Researcher: The target is D-aminoacyl-tRNA deacylase: MKAVVTRVRSASVVVDDSVVGSIPDSDVGGLLVLIGVATGDTSATARAMAEKLARLRIFEGSTADGRPTEVSALDVDAPMLVVSQFTLMGDTSHGRRPSWSAAAKPAEAEPIFNACVEELRDRGLSVDTGVFGAYMAVESVNDGPFTVLVDIPSGDRS

The starting minibinder is: MIEEAKSLLELLKVQEIEVEELAPGVYRLSGYVIDDDGNKHITEVTVWKKDGRSYQRLAAYIDRSSQ

In silico complex, binder last:
């Protein structure tokens, strides 16, 4: 499972000219998360991704003595907008089209994507999504150059 | 801004990325992805700055000529 994580001031997902999920404009903002589900990912992979996303220290905070530090979405109660993006699992060859053999098919991917979202919610985060498998426009006001790739390999996570 | 948008499209496996300045300070990066069914998705990201904020719009749509 791979995720591209962007710190945003605001974001929205638009399907058929309607906003279906959003991060409201605020001083905290939130995380825009694009997720690709791999073949062989399980609910355990999804929970490991959710743990990593929830604790990623990408927000600005302060120490007890007032010095700057990095804090997580859990620490500042930052909302997330989580969008399915299968092309993250593409295998690019030199001078050729990407191979999609590592990407889970929609019927396999959707339950695992949903398991990640539900784990984030179970940890107390506000999480919106797009429409799985739909064409979406993802609009954002980005909050600095904070884009991070997270990769949780399929299989043994023990 | 442009380099970050290009990096995003590369992570999304977008091919033949081209940059177009639509207006002063407004850039569209676009290319395509061919899915498992052979459908060509035109994928683009538009980026601009306004009042010190960095705006981004990521979208994809089917190239109907690929039917």

Modeller: Every structure here, and every rise, fall or lack of change in binding, is computed rather than measured.

Researcher: What does L12S/Q56L/I62L do to the binder?

Modeller: Computed binding goes down sharply. Originally, binder helix residue L12 rests against target Q85 and L88, strand residue Q56 hydrogen-bonds to target S140 and N142, and loop residue I62 meets target Y135. The variant has no reliable placement, so the cause is unclear.

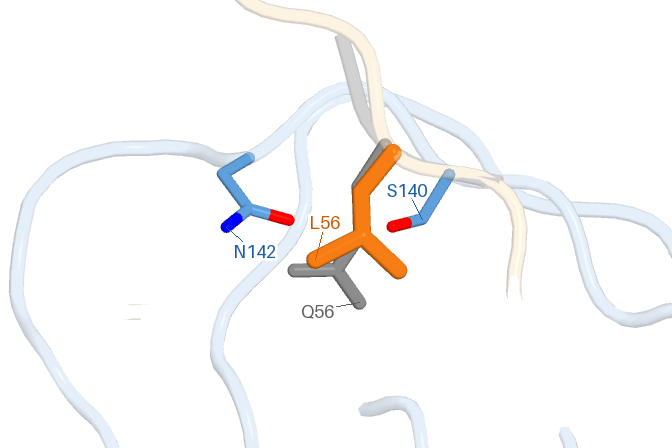
Q56L beside target S140 and N142, with the old side chain gray, the new one orange and target residues blue. Here and below, any dashes link polar atoms that lie close in one sampled model; the text counts only contacts that most of the models share.

Researcher: And Q56K/L58K, in strand 4?

Modeller: The pair is predicted to diminish binding greatly. Both positions originally pair backbones with the target strand at S140 and V138. Neighbouring positive charges may suit that stretch poorly, but their placement is uncertain.

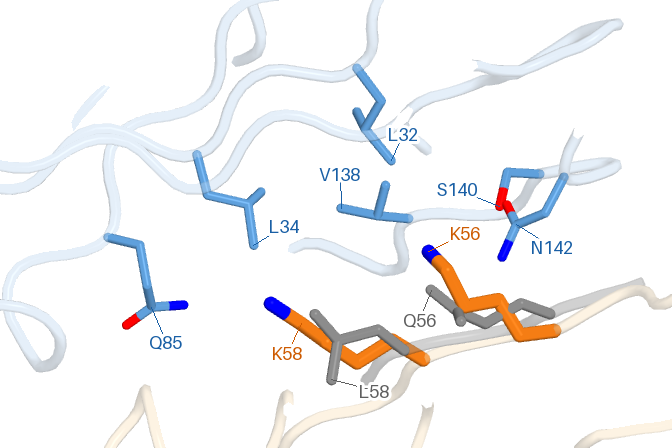
Q56K/L58K overlaid on the earlier pose, near target V138, S140 and N142.

Researcher: What about E4K/L12Q, in the helix?

Modeller: Computed binding again goes far down, with no dependable pose. One replacement reverses a charge beside target P145; the other puts a polar group where leucine met target L88. Either could matter.

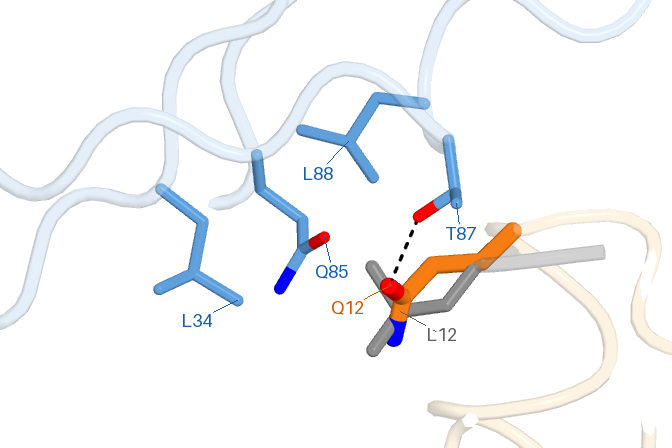
L12Q near target Q85, T87 and L88.

Researcher: How does A59K/I62N fare?

Modeller: Computed binding goes up, and this becomes the template for further replacements. In strand 4, the longer K59 reaches target Y135 as well as A137. Binder position 62 shifts from target Y135 to Q85 and M136, while binder R64 gains contacts with target F86 and A103. The loop may fit better.

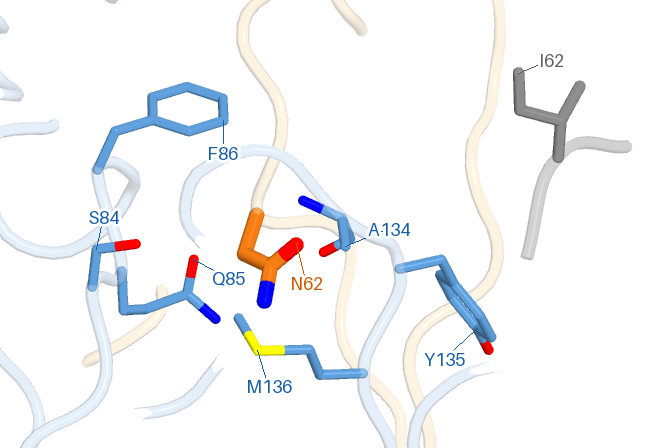
I62N near target Q85, Y135 and M136, with the old binder overlaid on the new pose.

Researcher: What happens with K13E/R53V?

Modeller: Computed binding goes down steeply. The binder's loop position 13 loses target T92 and its hydrogen bond to target L88. In strand 4, valine cannot keep arginine's salt bridge to target D25. Both polar links may contribute.

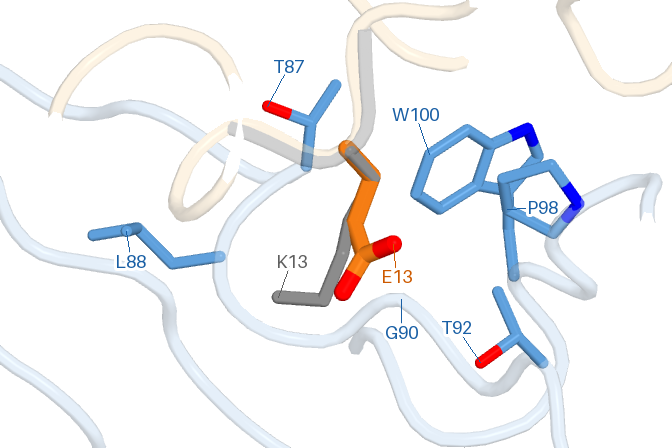
K13E near target L88, T92 and W100.

Researcher: And L8Y/A60L?

Modeller: It is predicted to diminish binding. Helix residue Y8 fits more closely against target V4 and L34, and strand residue L60 pairs backbones with target M136. However, binder L12 loses target Q85 and binder K59 loses target A137, suggesting that the bulk displaces neighbours.

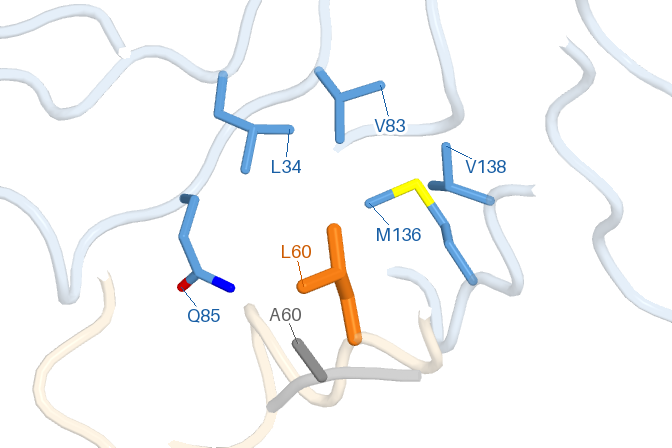
A60L near target V83, Q85 and M136.

Researcher: What about A60V/D63F/Q67F?

Modeller: Computed binding holds about level, so the template stays. Binder V60 pairs backbones with target M136. In the terminal loop, F63 keeps target G133 while F67 loses target P106. Gains and losses may cancel.

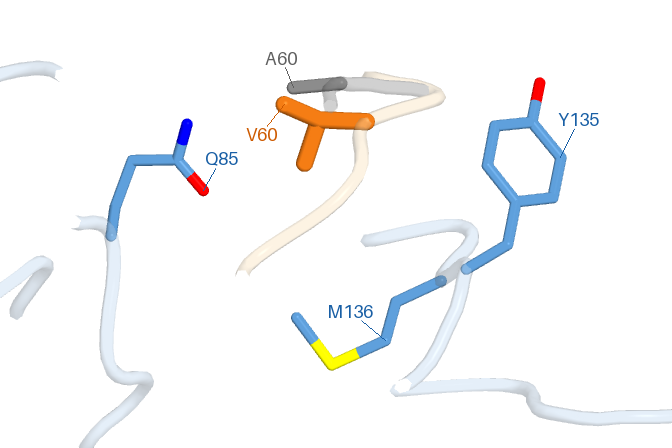
A60V beside target Q85, Y135 and M136.

Researcher: And I34V/Q56R/Q67R?

Modeller: Predicted binding is essentially unchanged, and none is kept. V34, in strand 2, adds target R97, and binder R67 trades target P106 for F86 and W100. Binder R56 loses the bond to target N142 but retains backbone pairing, which needs no particular side chain.

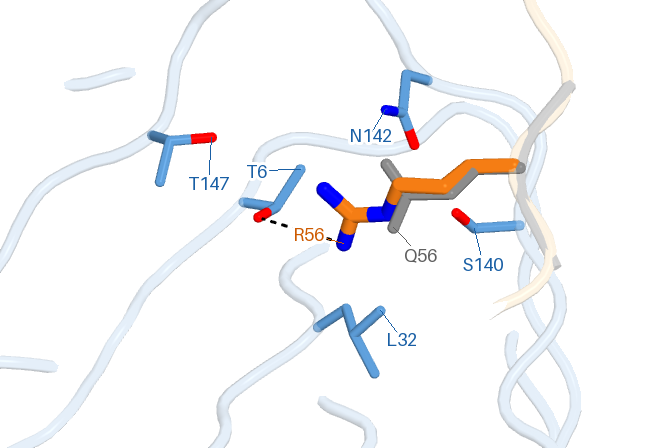
Q56R near target S140 and N142.

Researcher: What does Q15Y/Q56T do?

Modeller: Computed binding stays about the same, as does the template. The loop's Y15 adds a hydrogen bond to target R96's backbone, perhaps offset by the shorter binder T56 losing target N142.

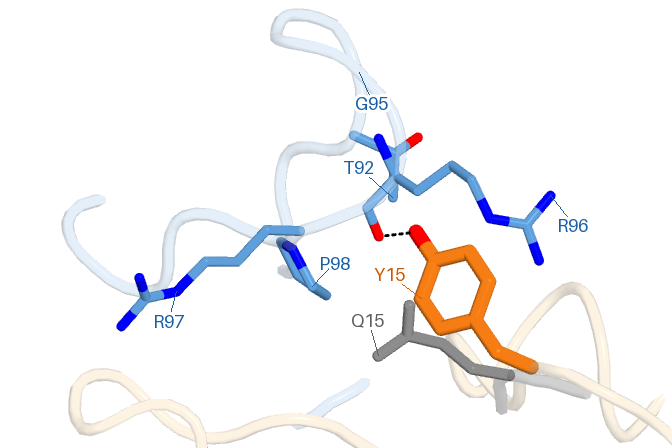
Q15Y beside target R96 and P98.

Researcher: How about M1S/L12M?

Modeller: This variant is predicted to boost binding and becomes the template. Binder position 1 makes no lasting contact either way. M12 stays hydrophobic and keeps target Q85 and T87, though not L88. Farther away, binder N62 gains hydrogen bonds to the target backbone at F86, V131 and A134. The local contacts do not explain the gain.

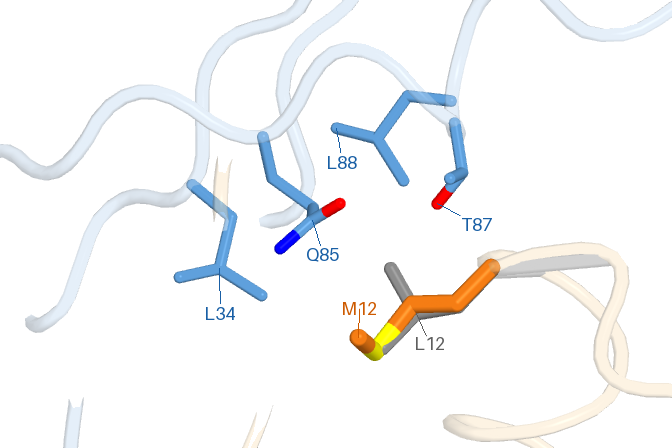
L12M near target Q85, T87 and L88.

Researcher: And Q56N/N62R/R64V?

Modeller: Computed binding goes down heavily. Binder N56 keeps its partners, but R62 loses the hydrogen bonds to target F86, V131, G133 and A134, and V64 loses those to target A103 and A104. The loop is the likelier cause: compact asparagine may fit where arginine cannot, and valine's side chain cannot hydrogen-bond.

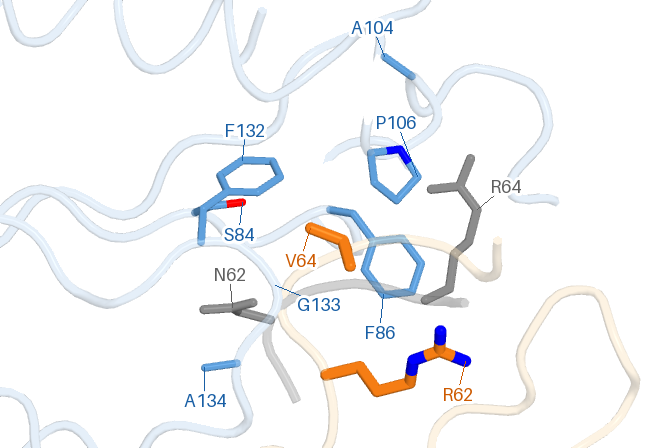
N62R/R64V near target F86, A104, G133 and A134.

Researcher: What about M12L/R53L/Y55R?

Modeller: Together they are predicted to diminish binding. Binder L12 regains target L88, and strand positions 53 and 55 still touch target V141. Leucine forfeits the salt bridge to target D25, as valine did, which may contribute.

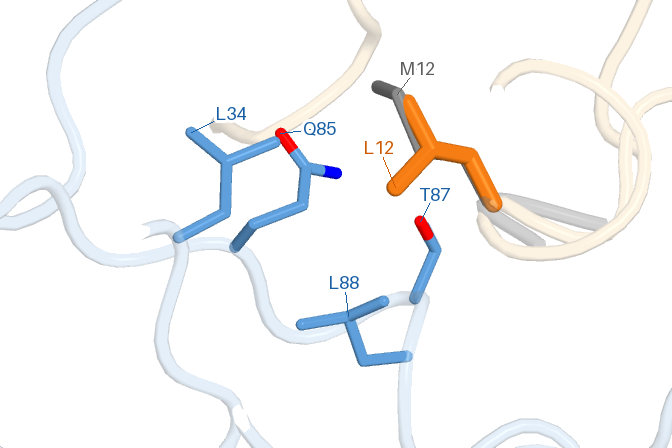
M12L near target Q85, T87 and L88.

Researcher: And M12L/T43I/Y61K?

Modeller: Computed binding goes up, making this the template. Binder L12 again recovers target L88, and I43, in strand 3, now grazes target Q85 and T87. In strand 4, K61 keeps target Y135 and bonds to target G133's backbone instead of Q85. Lysine offers both a nonpolar stem and a hydrogen-bonding tip, though no replacement earns sole credit.

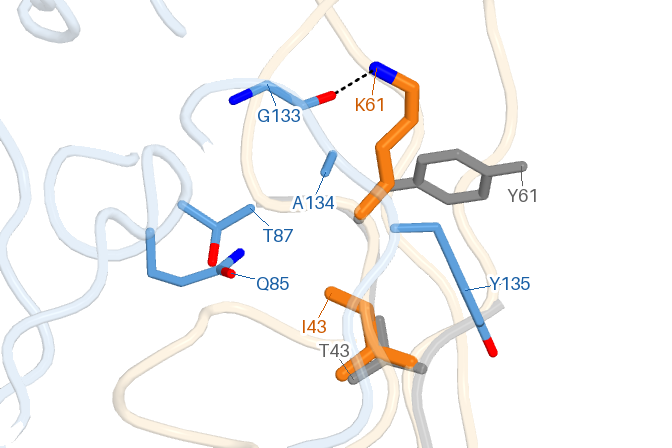
T43I/Y61K near target Q85, T87, G133 and Y135.

Researcher: What follows from K59P/A60F?

Modeller: Computed binding goes far down. Binder F60 adds packing against target V83, Q85, M136 and V138, but P59 only brushes target A137, and binder K61 loses its bond to target G133. Proline's constrained backbone may distort the strand.

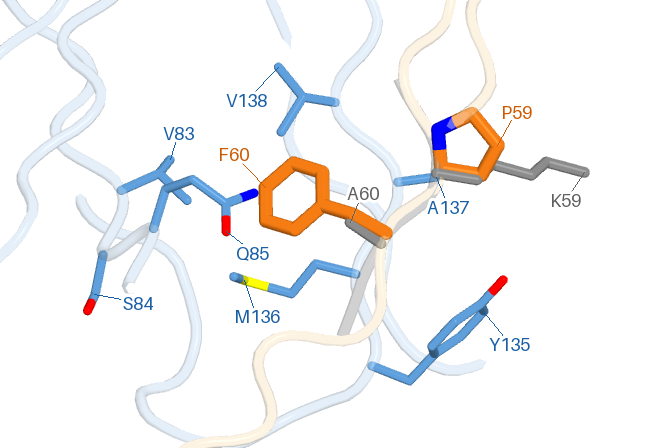
K59P/A60F near target V83, M136, A137 and V138.

Researcher: And A60F/K61Y?

Modeller: This is also predicted to diminish binding. Binder F60 packs as before, but Y61 lacks the bond to target G133, and binder N62 loses its pairing with target F86. Bulk may unsettle the adjoining loop.

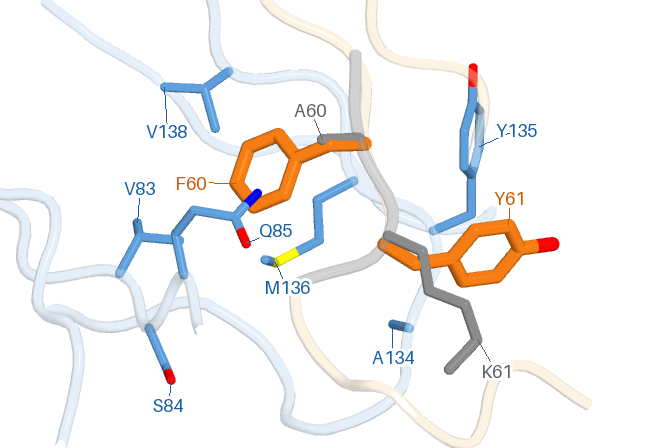
A60F/K61Y near target Q85, Y135 and M136.

Researcher: How does D35R/Q56N fare?

Modeller: Computed binding goes down sharply. Binder N56 preserves the bonds to target S140 and N142. In strand 2, R35 loses target F86, as do binder N62 and D63. A large positive residue may disturb that shared patch.

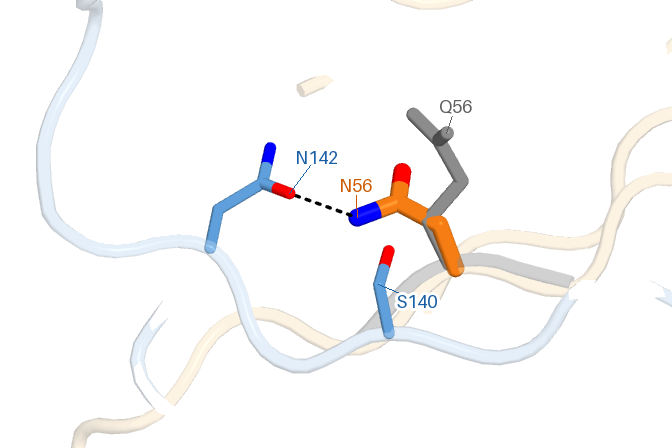
Q56N beside target S140 and N142.

Researcher: What about L12H/Q56M?

Modeller: The variant is predicted to diminish binding greatly. Binder H12 still touches target Q85, T87 and L88, but neighbouring K13 loses its bond to target L88, and binder M56 loses target N142. Histidine may be too polar or rigid here.

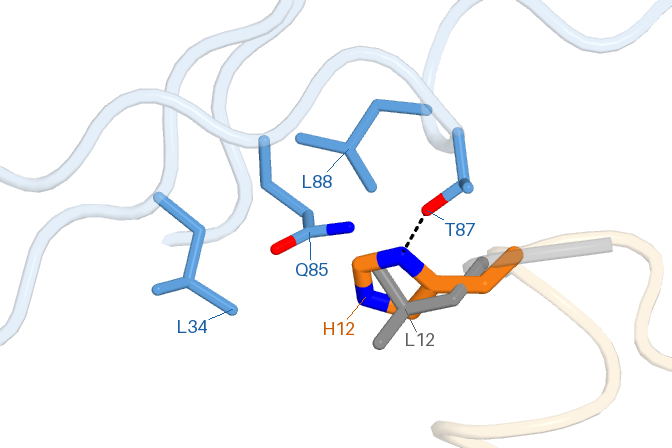
L12H near target Q85, T87 and L88.

Researcher: And Y32S/D36W?

Modeller: Computed binding goes down steeply. The loop's W36 touches more of the target but sacrifices aspartate's salt bridge to target K105. Position 32, in strand 2, has no stable target contact either way, although removing its ring could weaken the binder's fold.

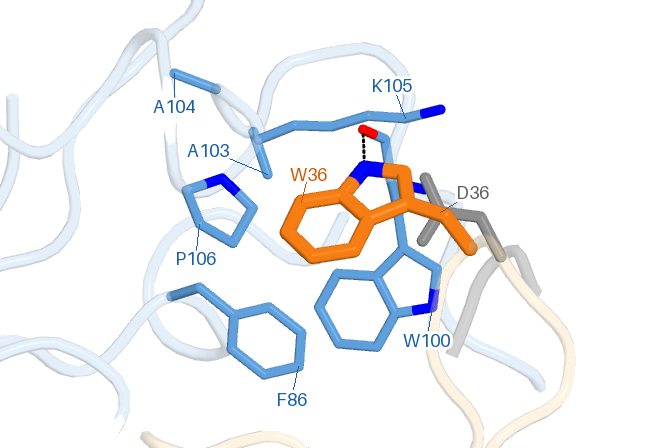
D36W near target F86, W100 and K105.

Researcher: What does L12H/D36Y/L58K do?

Modeller: Computed binding goes far down, and no trustworthy pose emerges. The variant removes the binder's leucines beside target L88 and V138, plus the charge partner of target K105. Their effects cannot be separated.

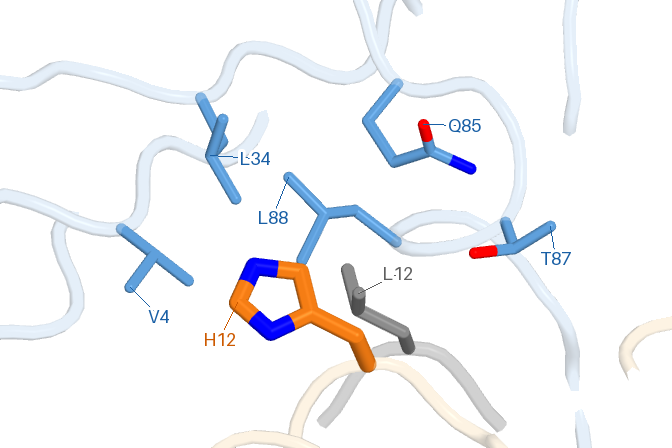
L12H overlaid on the earlier pose, near target Q85, T87 and L88.

Researcher: Which design comes out best?

Modeller: The one carrying T43I/A59K/Y61K/I62N and M1S, with leucine restored at 12. Its predicted binding is far above the start's, and its interface is confidently modelled: SIEEAKSLLELLKVQEIEVEELAPGVYRLSGYVIDDDGNKHIIEVTVWKKDGRSYQRLKAKNDRSSQ

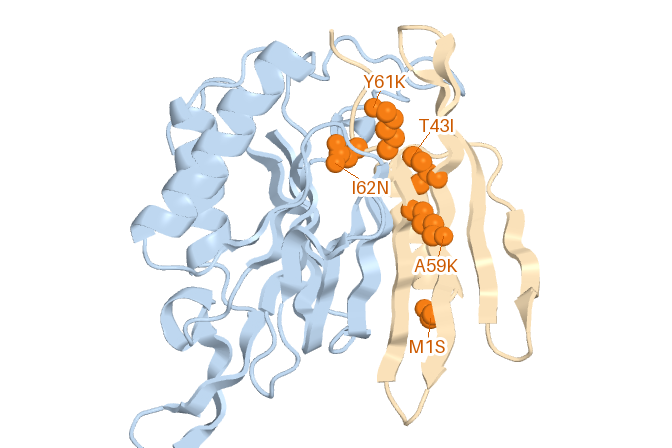
The final complex, with the target pale blue, the binder pale orange and changed side chains as orange spheres.

Researcher: What does this target want from a binder?

Modeller: The predictions favor a strand whose positions 54, 56, 58 and 60 pair backbones with target N142, S140, V138 and M136. Beyond it, they favor binder K61, compact N62 and long R64 hydrogen-bonding to the target backbone. Binder position 12 suits leucine or methionine, with K13 bonding to target L88. Binder D36, R53 and R57 supply opposite charges for target K105, D25 and E139.

They disfavor polar residues at binder position 12, lysine at 58, proline at 59, leucine or phenylalanine at 60, charge reversals at 13 and 35, and lost salt bridges at 36 and 53. Because every variant combines replacements, these preferences remain inferences.